# Tuning a minibinder against an Actinomycetes polyketide cyclase/dehydrase/lipid transport protein

The binder covers an exposed strand edge, G58 to R66, on a polyketide cyclase/dehydrase/lipid transport protein from Actinomycetes. Beside that edge lie the target's greasy L82, F83 and L84 loop and a nonpolar patch running from L116 to I123. The 72-residue binder lays its third strand along the edge, pairing backbone to backbone. All structures and effects described here come from computational prediction, not measurement.

Target sequence: MLSASLSMSTTIDAPPAVVWRVLTGLSDYGSWNPYYPRAEGDLAEGGTITLHAALPGGRSGVGRCRIRTVCPQEELRWTSHLFLPGIMDADHRFRLVRVESGRTRLEQDETLRGLLIPVAGNIVAQIRQGCEAMAEALRARAEEIPPDDLG

Starting binder: KKFSMVIEITKDGKIKVKTLNFEIDDDDEYFEFFDDDSDVAIFEWQEGDLYIAVGIYRSPELGAEYVRKRLQ

In silico complex, binder last:
């Protein structure tokens, strides 16, 4: 078995347009995102973004990710590789599902595949923790935005 | 950007080491992580009577330095 999966869901009291704006505002990540305190790049399908990660335990990382899907207010998906393809390949998806007026469910799914997965349990757990922290911070940020006609 | 992967296998106190140097283009997708102030990302485990350590060093020079010291 050379794969691991992460799934989580967060309900946010904000419409998908607001959640999407926070999620895709890379230059503003430093003001709210504890997992990616800095991000830049081209958030278009086929583009590349750079994510500067802060992980638990004093670990940090940098990742250049390929954007695979941009479906406004519905889905953002990207991929990357730990160093080289095959060592630990990451495929991460954010999905926004409108639950009701003014409320969105943010779903995150990540598949990790590669030769080091059997011994990468600590790193996989830290990635999960980072994604969870990001989701909670995104919720807090999106819920701060005035409910007026932002979208 | 150039890295060194050093694979170390220990059995009964005897050590075998292999080095694989590689390069990642600045335009390629990839991610890296290191502990603050560390020159290496290490993965290690026990497989039967074999102890296996894979270290990815920030440069070929750092990997070579480790191997030299390890085999002293």
């Amino acid at each position: 078995m050379l794969s691991a999966s992460l799934s989580m869901s967060t309900t946010i009291d904000a419409p998908p347009a607001v959640v999407w704006r926070v999620l895709t505002g890379l230059s503003d990540y430093g003001s709210w995102n504890p997992y990616y305190p800095r991000a830049e790049g081209d958030l278009a399908e086929g583009g590349t973004i750079t994510l500067h990660a802060a992980l638990p335990g004093g670990r940090s990382g940098v990742g250049r990710c390929r954007i695979r899907t941009v479906c406004p207010q519905e889905e953002l998906r990207w991929t990357s590789h730990l160093f080289l393809p095959g060592i630990m390949d990451a495929d991460h998806r954010f999905r926004l599902v409108r639950v009701e007026s003014g409320r969105t469910r943010l779903e995150q799914d990540e598949t990790l595949r590669g030769l080091l997965i059997p011994v990468a349990g600590n790193i996989v757990a830290q990635i999960r923790q980072g994604c969870e922290a990001m989701a909670e911070a995104l919720r807090a940020r999106a819920e701060e935005i005035p409910p007026d006609d932002l979208g | 950007k150039k890295f060194s992967m050093v694979i170390e296998i220990t059995k009964d106190g005897k050590i075998k080491v292999k080095t694989l140097n590689f390069e990642i283009d600045d335009d390629d997708e990839y991610f890296e992580f290191f502990d603050d102030d560390s020159d290496v990302a290490i993965f290690e485990w026990q497989e039967g009577d074999l102890y296996i350590a894979v270290g990815i060093y920030r440069s070929p020079e750092l990997g070579a330095e480790y191997v030299r010291k390890r085999l002293q």

Each trial makes replacements in the working design, the best binder so far, and is compared with it.

Trial 1. S4A, T19V and A41M in the binder are expected to raise affinity for the target. Positions 4 and 19 make no lasting target contact before or after. On the fourth strand, A41 touches the target's F83, whereas the longer M41 reaches L82 and I123. The binder's F43 also gains the target's V119 and A120. Better nonpolar filling is a plausible cause, though no single replacement can be credited. All three enter the working design.

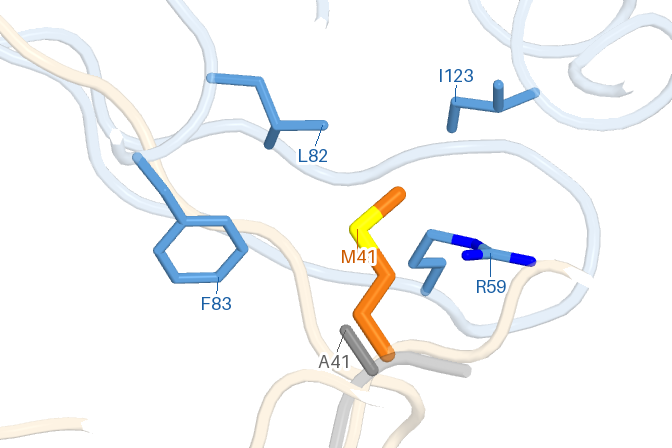
A41M near target R59, L82, F83 and I123, with the old side chain gray, the new one orange and target residues blue. Each close-up shows one of several predicted models, with close polar atoms joined by dashes; the text follows the consensus of the predictions, so the two can differ.

Trial 2. A quick pass on D26E, E29K and M41F suggests they hurt predicted binding. The binder docks differently. Its loop residue E29 forms salt bridges with the target's R66 and R68, while the positive K29 only rests against R64. F41 loses methionine's contacts, and E26 gives up a faint touch on the target's R64. Reversing a charge beside arginines is one likely cost. The working design stands.

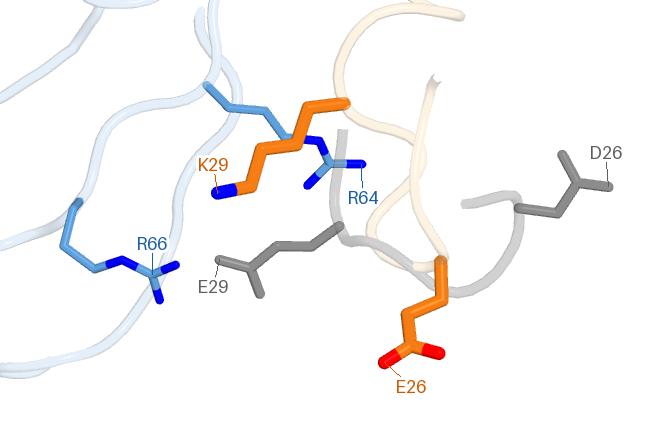
E29K and D26E near target R64 and R66, with the old binder laid onto the new pose.

Trial 3. Think of I24V, F31Y and D35Y as a large downgrade to predicted binding. The shorter V24 no longer reaches the target's F83 and L84, and Y35 forfeits the salt bridge to its R59. Y31 still touches the target's G63, H81 and L82, but loses the backbone hydrogen bonds F31 makes with H81 and F83. With three anchors disturbed, the blame cannot be divided. None is kept.

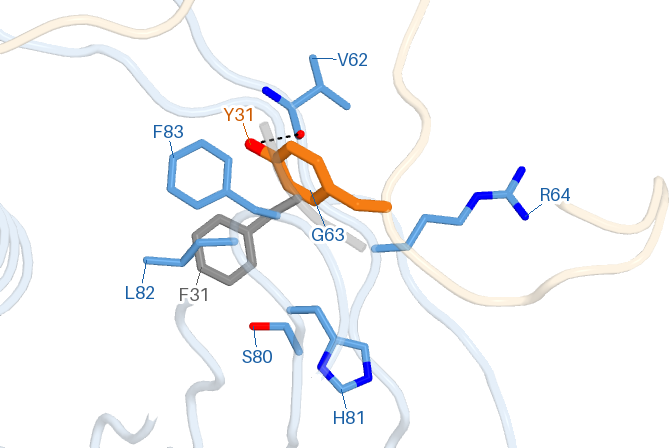
F31Y among target V62, G63, R64 and S80 to F83.

Trial 4. With F22M and F31Q in place, predicted binding falls steeply. No reliable bound arrangement emerges, so only the old contacts can guide us. The binder's F22 lies against the target's F83 and L84, and its F31 against S80, H81, L82 and M88. Flexible methionine and polar glutamine probably substitute poorly for these flat, nonpolar rings. Both phenylalanines stay.

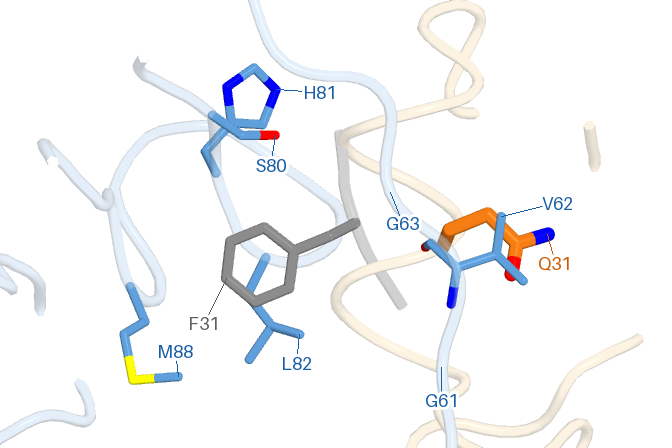
F31Q laid onto the earlier pose, near target G61 to G63, S80 to L82 and M88.

Trial 5. If F31L, F34N and F43I are engineered into this binder, the target is predicted to find it a much looser partner. Its placement becomes uncertain. Besides F31, this removes the ring at 34 that meets the target's F83 and the ring at 43 that spans L82, L116, V119 and A120. The smaller side chains may leave gaps at any of these sites. The set is dropped.

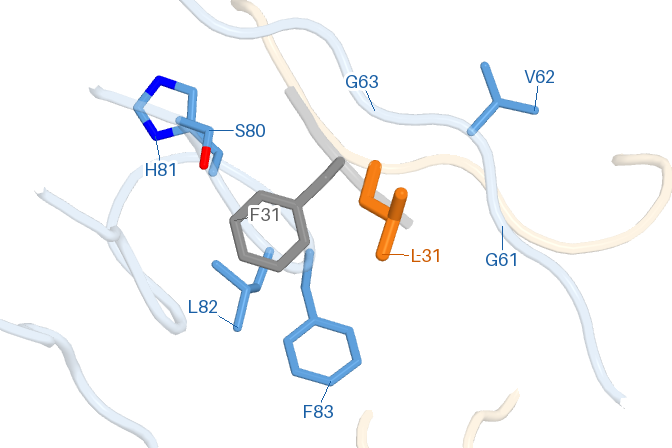
F31L beside target G61 to G63 and S80 to F83.

Trial 6. D12N in the binder is expected to lower affinity sharply. D12 sits in a loop with no stable target contact, yet swapping its acid for an amide leaves no dependable model of the complex. The contacts do not explain this. The working design keeps D12.

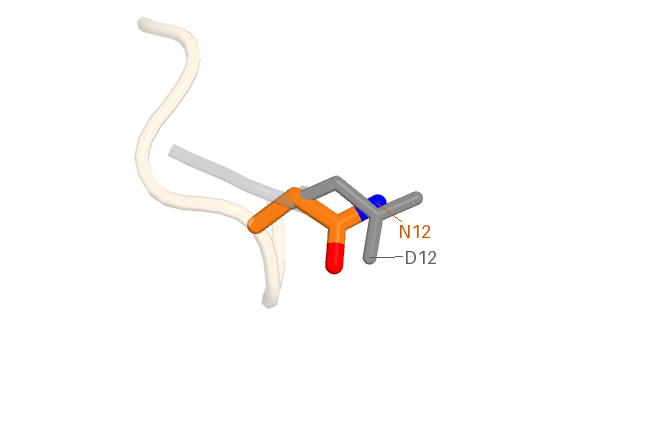
D12N laid onto the earlier pose, with no target residue close enough to draw.

Trial 7. On a quick pass, I24A seems to hurt predicted binding. I24, on the second strand, presses on the target's F83 and L84, and alanine reaches neither. The binder shifts, and its F3 and F22 also let go of F83, although its M5 and Y30 pick up L84. This lone replacement suggests that isoleucine's bulk helps seat the whole cluster around the target loop. I24 stays.

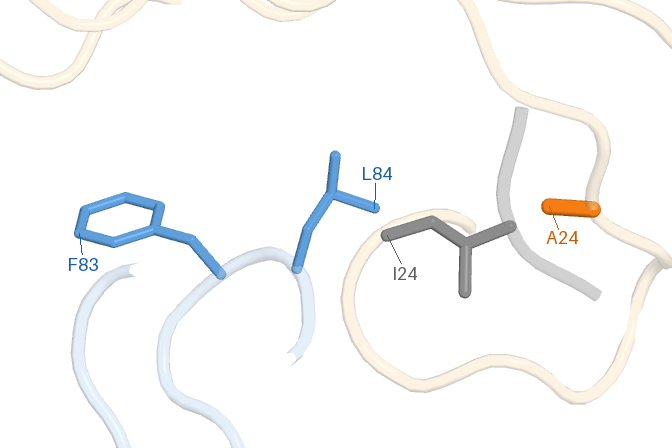
I24A next to target F83 and L84.

Trial 8. Think of E32M with I56L as a major predicted downgrade. E32 pairs its backbone with the target's V62 and leans on F83, whereas M32 only grazes G61 to G63. On the fifth strand, L56 loses isoleucine's contact with F83. The binder slides, taking its F3, F22 and I24 off that ring too. Either replacement could be spoiling the fit, and neither is kept.

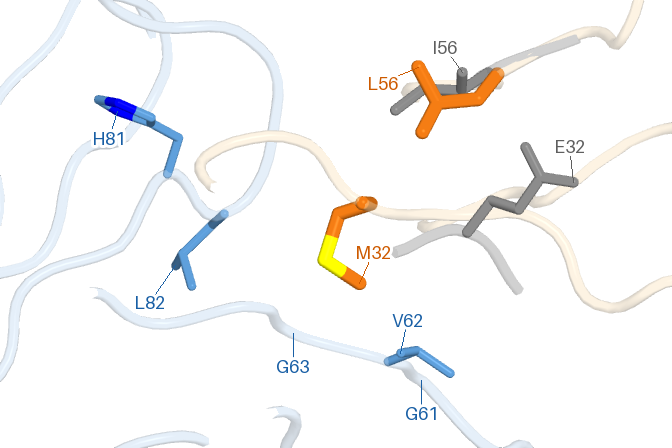
E32M and I56L with target G61 to G63, H81 and L82, the old binder laid onto the new pose.

Trial 9. With E29Q, Y30L and F43Q in place, modelled binding drops heavily. No convincing complex forms. Q29 lacks the charge that pairs with the target's R66 and R68, L30 removes a ring from beside its F83, and Q43 offers a polar amide to the greasy patch around L116. Each is a possible cost. The working design is unchanged.

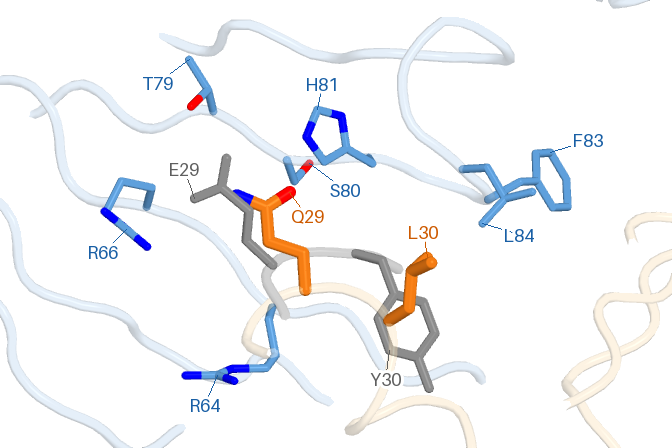
E29Q and Y30L near target R64, R66, T79 to H81, F83 and L84.

Trial 10. If F31L alone is engineered into this binder, the target should find it a far looser partner, according to the prediction. The binder again has no trustworthy placement, so this replacement could by itself account for trial 5. Leucine is nonpolar too, which suggests that the site by the target's S80 to L82 needs phenylalanine's size and flat shape. F31 stays.

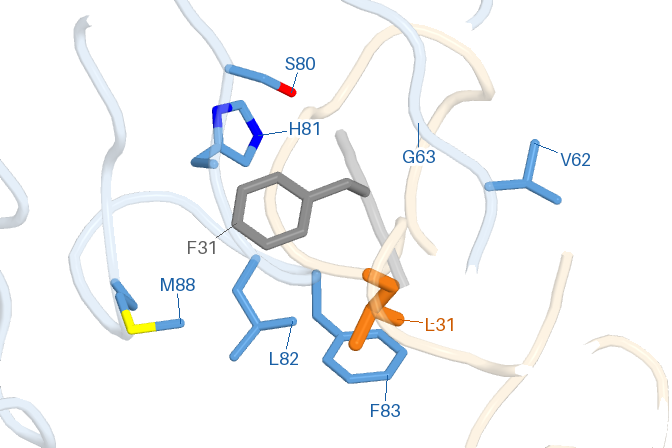
F31L laid onto the earlier pose, among target V62, G63, S80 to F83 and M88.

Trial 11. F22Y in the binder is expected to lower affinity greatly. It adds just one hydroxyl to the ring that lies on the target's F83 and L84, but the docking becomes unreliable. The hydroxyl may crowd this nonpolar spot or lack a hydrogen-bonding partner there. F22 is retained.

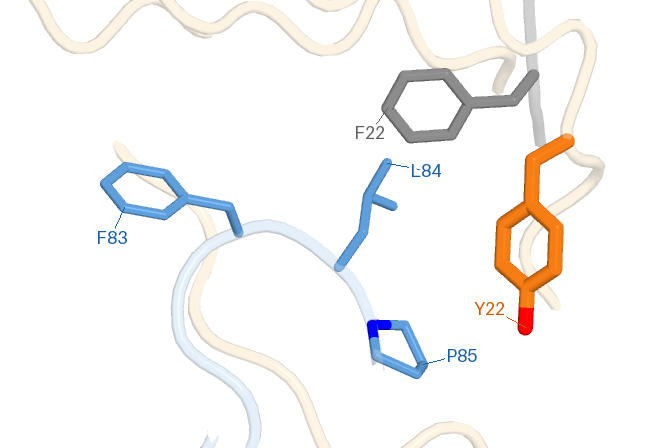
F22Y beside target F83, L84 and P85.

Trial 12. A quick pass on T10V suggests it helps predicted binding. Neither residue holds a contact with the target from this first-strand position. Elsewhere, the binder's M5 gains the target's I87, E29 gains R64, and F31 trades side-chain contacts with H81 and L82 for L51, while F33 loses I123. Valine suits strands and may steady the binder's fold, but the contacts offer no direct explanation. T10V joins the working design.

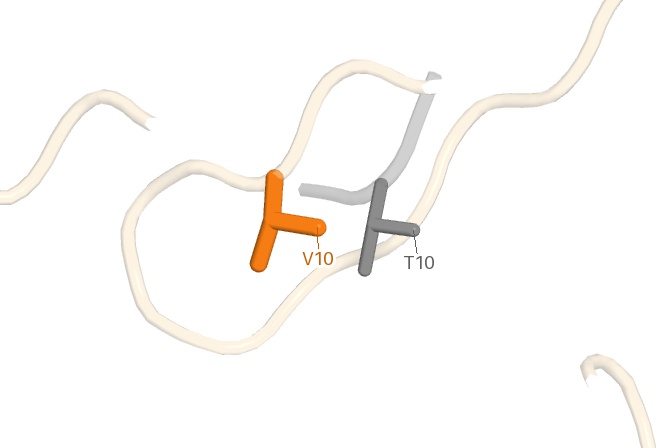
T10V, with no target residue near enough to draw.

Trial 13. Think of E32R, F33I and D36E as a severe downgrade to predicted binding. The complex cannot be modelled with confidence. All three lie along the paired edge, where the binder's E32 and D36 bond to the backbone of the target's V62 and G58, and F33 covers A53, L55 and R59 to G61. Isoleucine may cover too little, and arginine may be unwelcome near an arginine-rich surface. All are discarded.

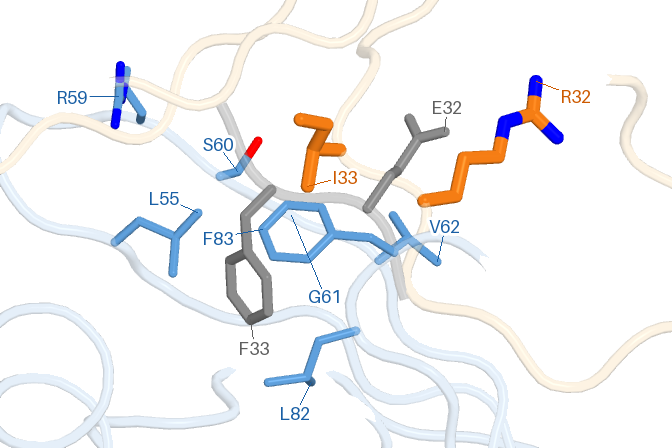
F33I and E32R near target L55, R59 to V62, L82 and F83.

Trial 14. With E29D and F34Y in place, predicted binding rises. E29 now has a salt bridge only to the target's R66, while the shorter D29 bridges both R64 and R66 and keeps the backbone hydrogen bond to H81. Y34 preserves phenylalanine's backbone pairing with the target's S60 and its contact with F83. The extra salt bridge is an attractive explanation, though the two replacements are not separated. Both are carried forward.

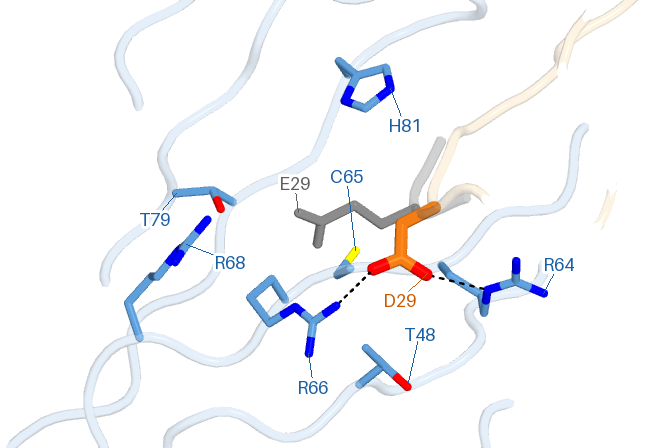
E29D near target R64, C65, R66, R68 and H81.

Trial 15. If Y34V is engineered into this binder, the target is predicted to find it a looser partner. Valine maintains the backbone pairing with the target's S60 but falls short of F83, which both tyrosine and phenylalanine reach. Position 34 therefore seems to contribute through its ring as well as its backbone. Y34 stays.

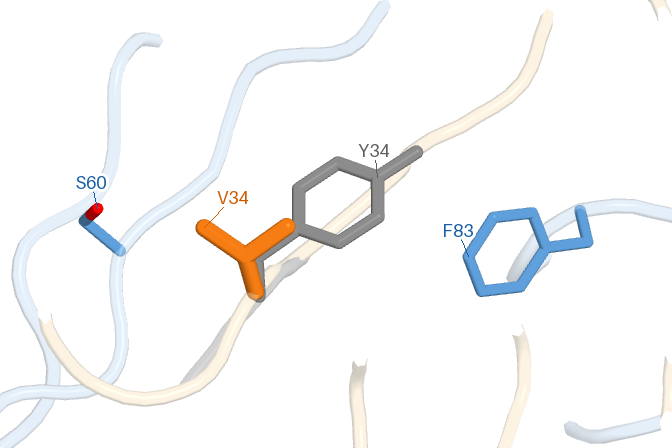
Y34V beside target S60 and F83.

Trial 16. F22Y and D36T in the binder are expected to lower affinity substantially. Y22 keeps the target's L84 but loses F83. T36 bonds to the target's G58 through its side chain, in place of the backbone pairing of D36. Since F22Y fares badly alone in trial 11, the threonine's own effect is unclear. Neither is adopted.

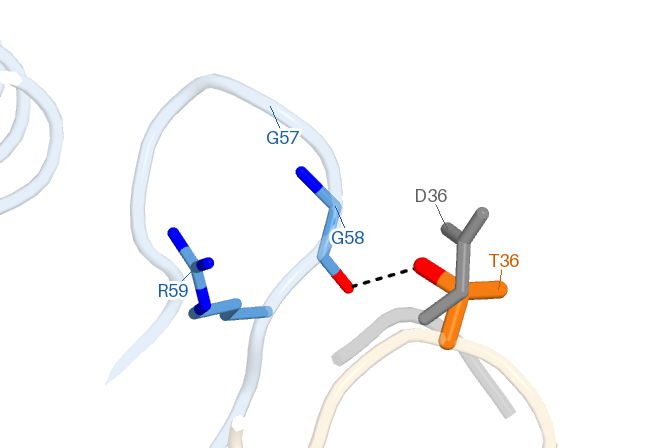
D36T next to target G57, G58 and R59.

Trial 17. On a quick pass, E32L with W45K seems to hurt predicted binding badly. L32 retains glutamate's contacts with the target's V62 and F83. K45 still touches the target's V119 and adds a hydrogen bond to the backbone of P118, but the binder's Y30 loses F83 and its F31 loses S80. Lysine may cover the patch less well than tryptophan, though the contacts hardly explain so large a drop. The pair is rejected.

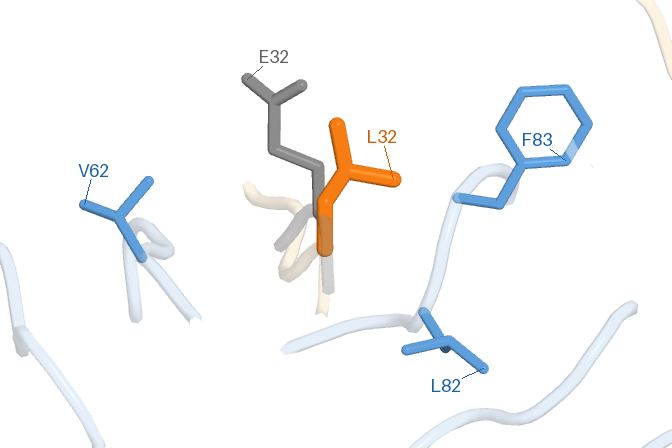
E32L near target V62, L82 and F83.

Trial 18. Think of M5Y, F33M and I42M as a steep predicted downgrade. Y5 touches the target's I87 just as methionine does. M33 stays on the target's strand edge but loses A53 and L82, and M42 gives up the backbone hydrogen bond to R59. The ring at 33 may be needed to link the edge with the greasy loop, although it is not tested alone. The working design holds.

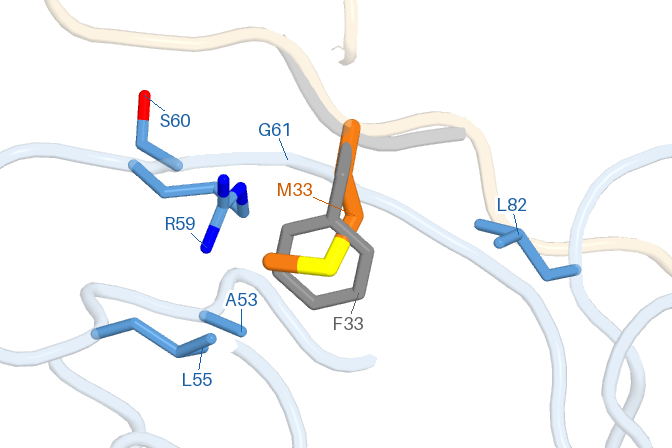
F33M among target A53, L55, R59 to G61 and L82.

Trial 19. With F22Y, D29A and F43I in place, predicted binding falls a long way. Y22 again misses the target's F83. A29 gains backbone hydrogen bonds around the target's S80 and H81 but cannot form salt bridges with R64 and R66. I43 merely brushes the patch from L116 to I123. All three plausibly cost something, and none is kept.

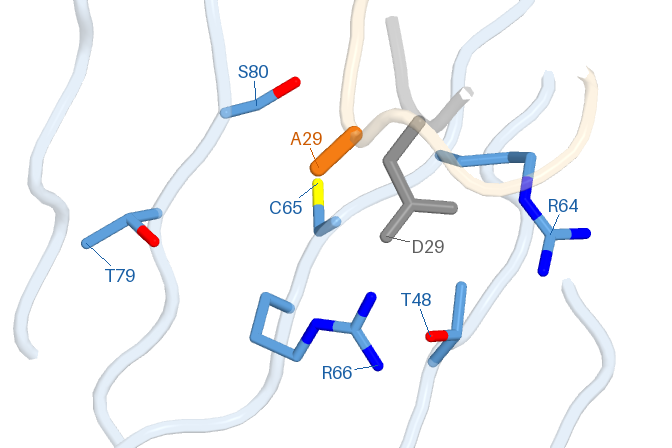
D29A near target R64 to R66, T79 and S80.

The best design overall comes from trial 14 and carries S4A, T10V, T19V, E29D, F34Y and A41M. It is predicted to bind far better than the starting binder, with a confidently modelled interface.

Final binder: KKFAMVIEIVKDGKIKVKVLNFEIDDDDDYFEFYDDDSDVMIFEWQEGDLYIAVGIYRSPELGAEYVRKRLQ

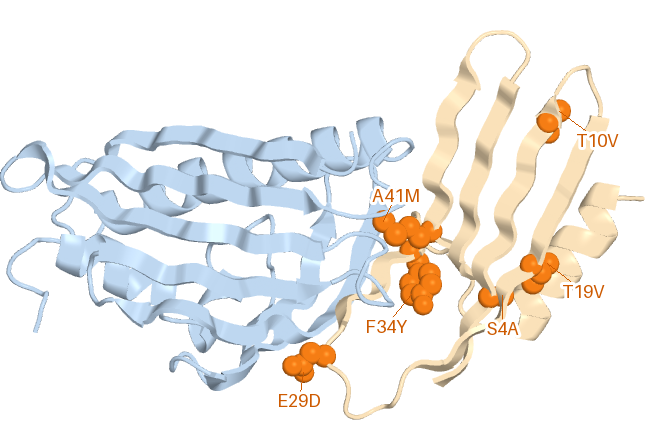
The final complex, with the target pale blue, the binder pale orange and side chains that differ from the start as orange spheres.

The predictions favor a binder that pairs residues 30, 32, 34 and 36 with the backbone of the target's R64, V62, S60 and G58, and surrounds the target's F83 with large side chains. Single replacements give the clearest support, favoring phenylalanine at binder positions 22 and 31, isoleucine at 24 and an aromatic ring at 34. Away from the interface, they favor V10 and D12, for reasons the contacts leave open.

Grouped replacements give more tentative support to the binder's F33 over the strand edge and its nonpolar M41, F43 and W45 against the target's L82, V119 and I123. They also favor acids facing the target's arginines, with D29 at R64 and R66, and D35 at R59. The changes to avoid, by these predictions, are shrinking the nonpolar anchors, adding a hydroxyl at 22 or 31, removing or reversing the charge at 29, and disturbing the backbone pairing.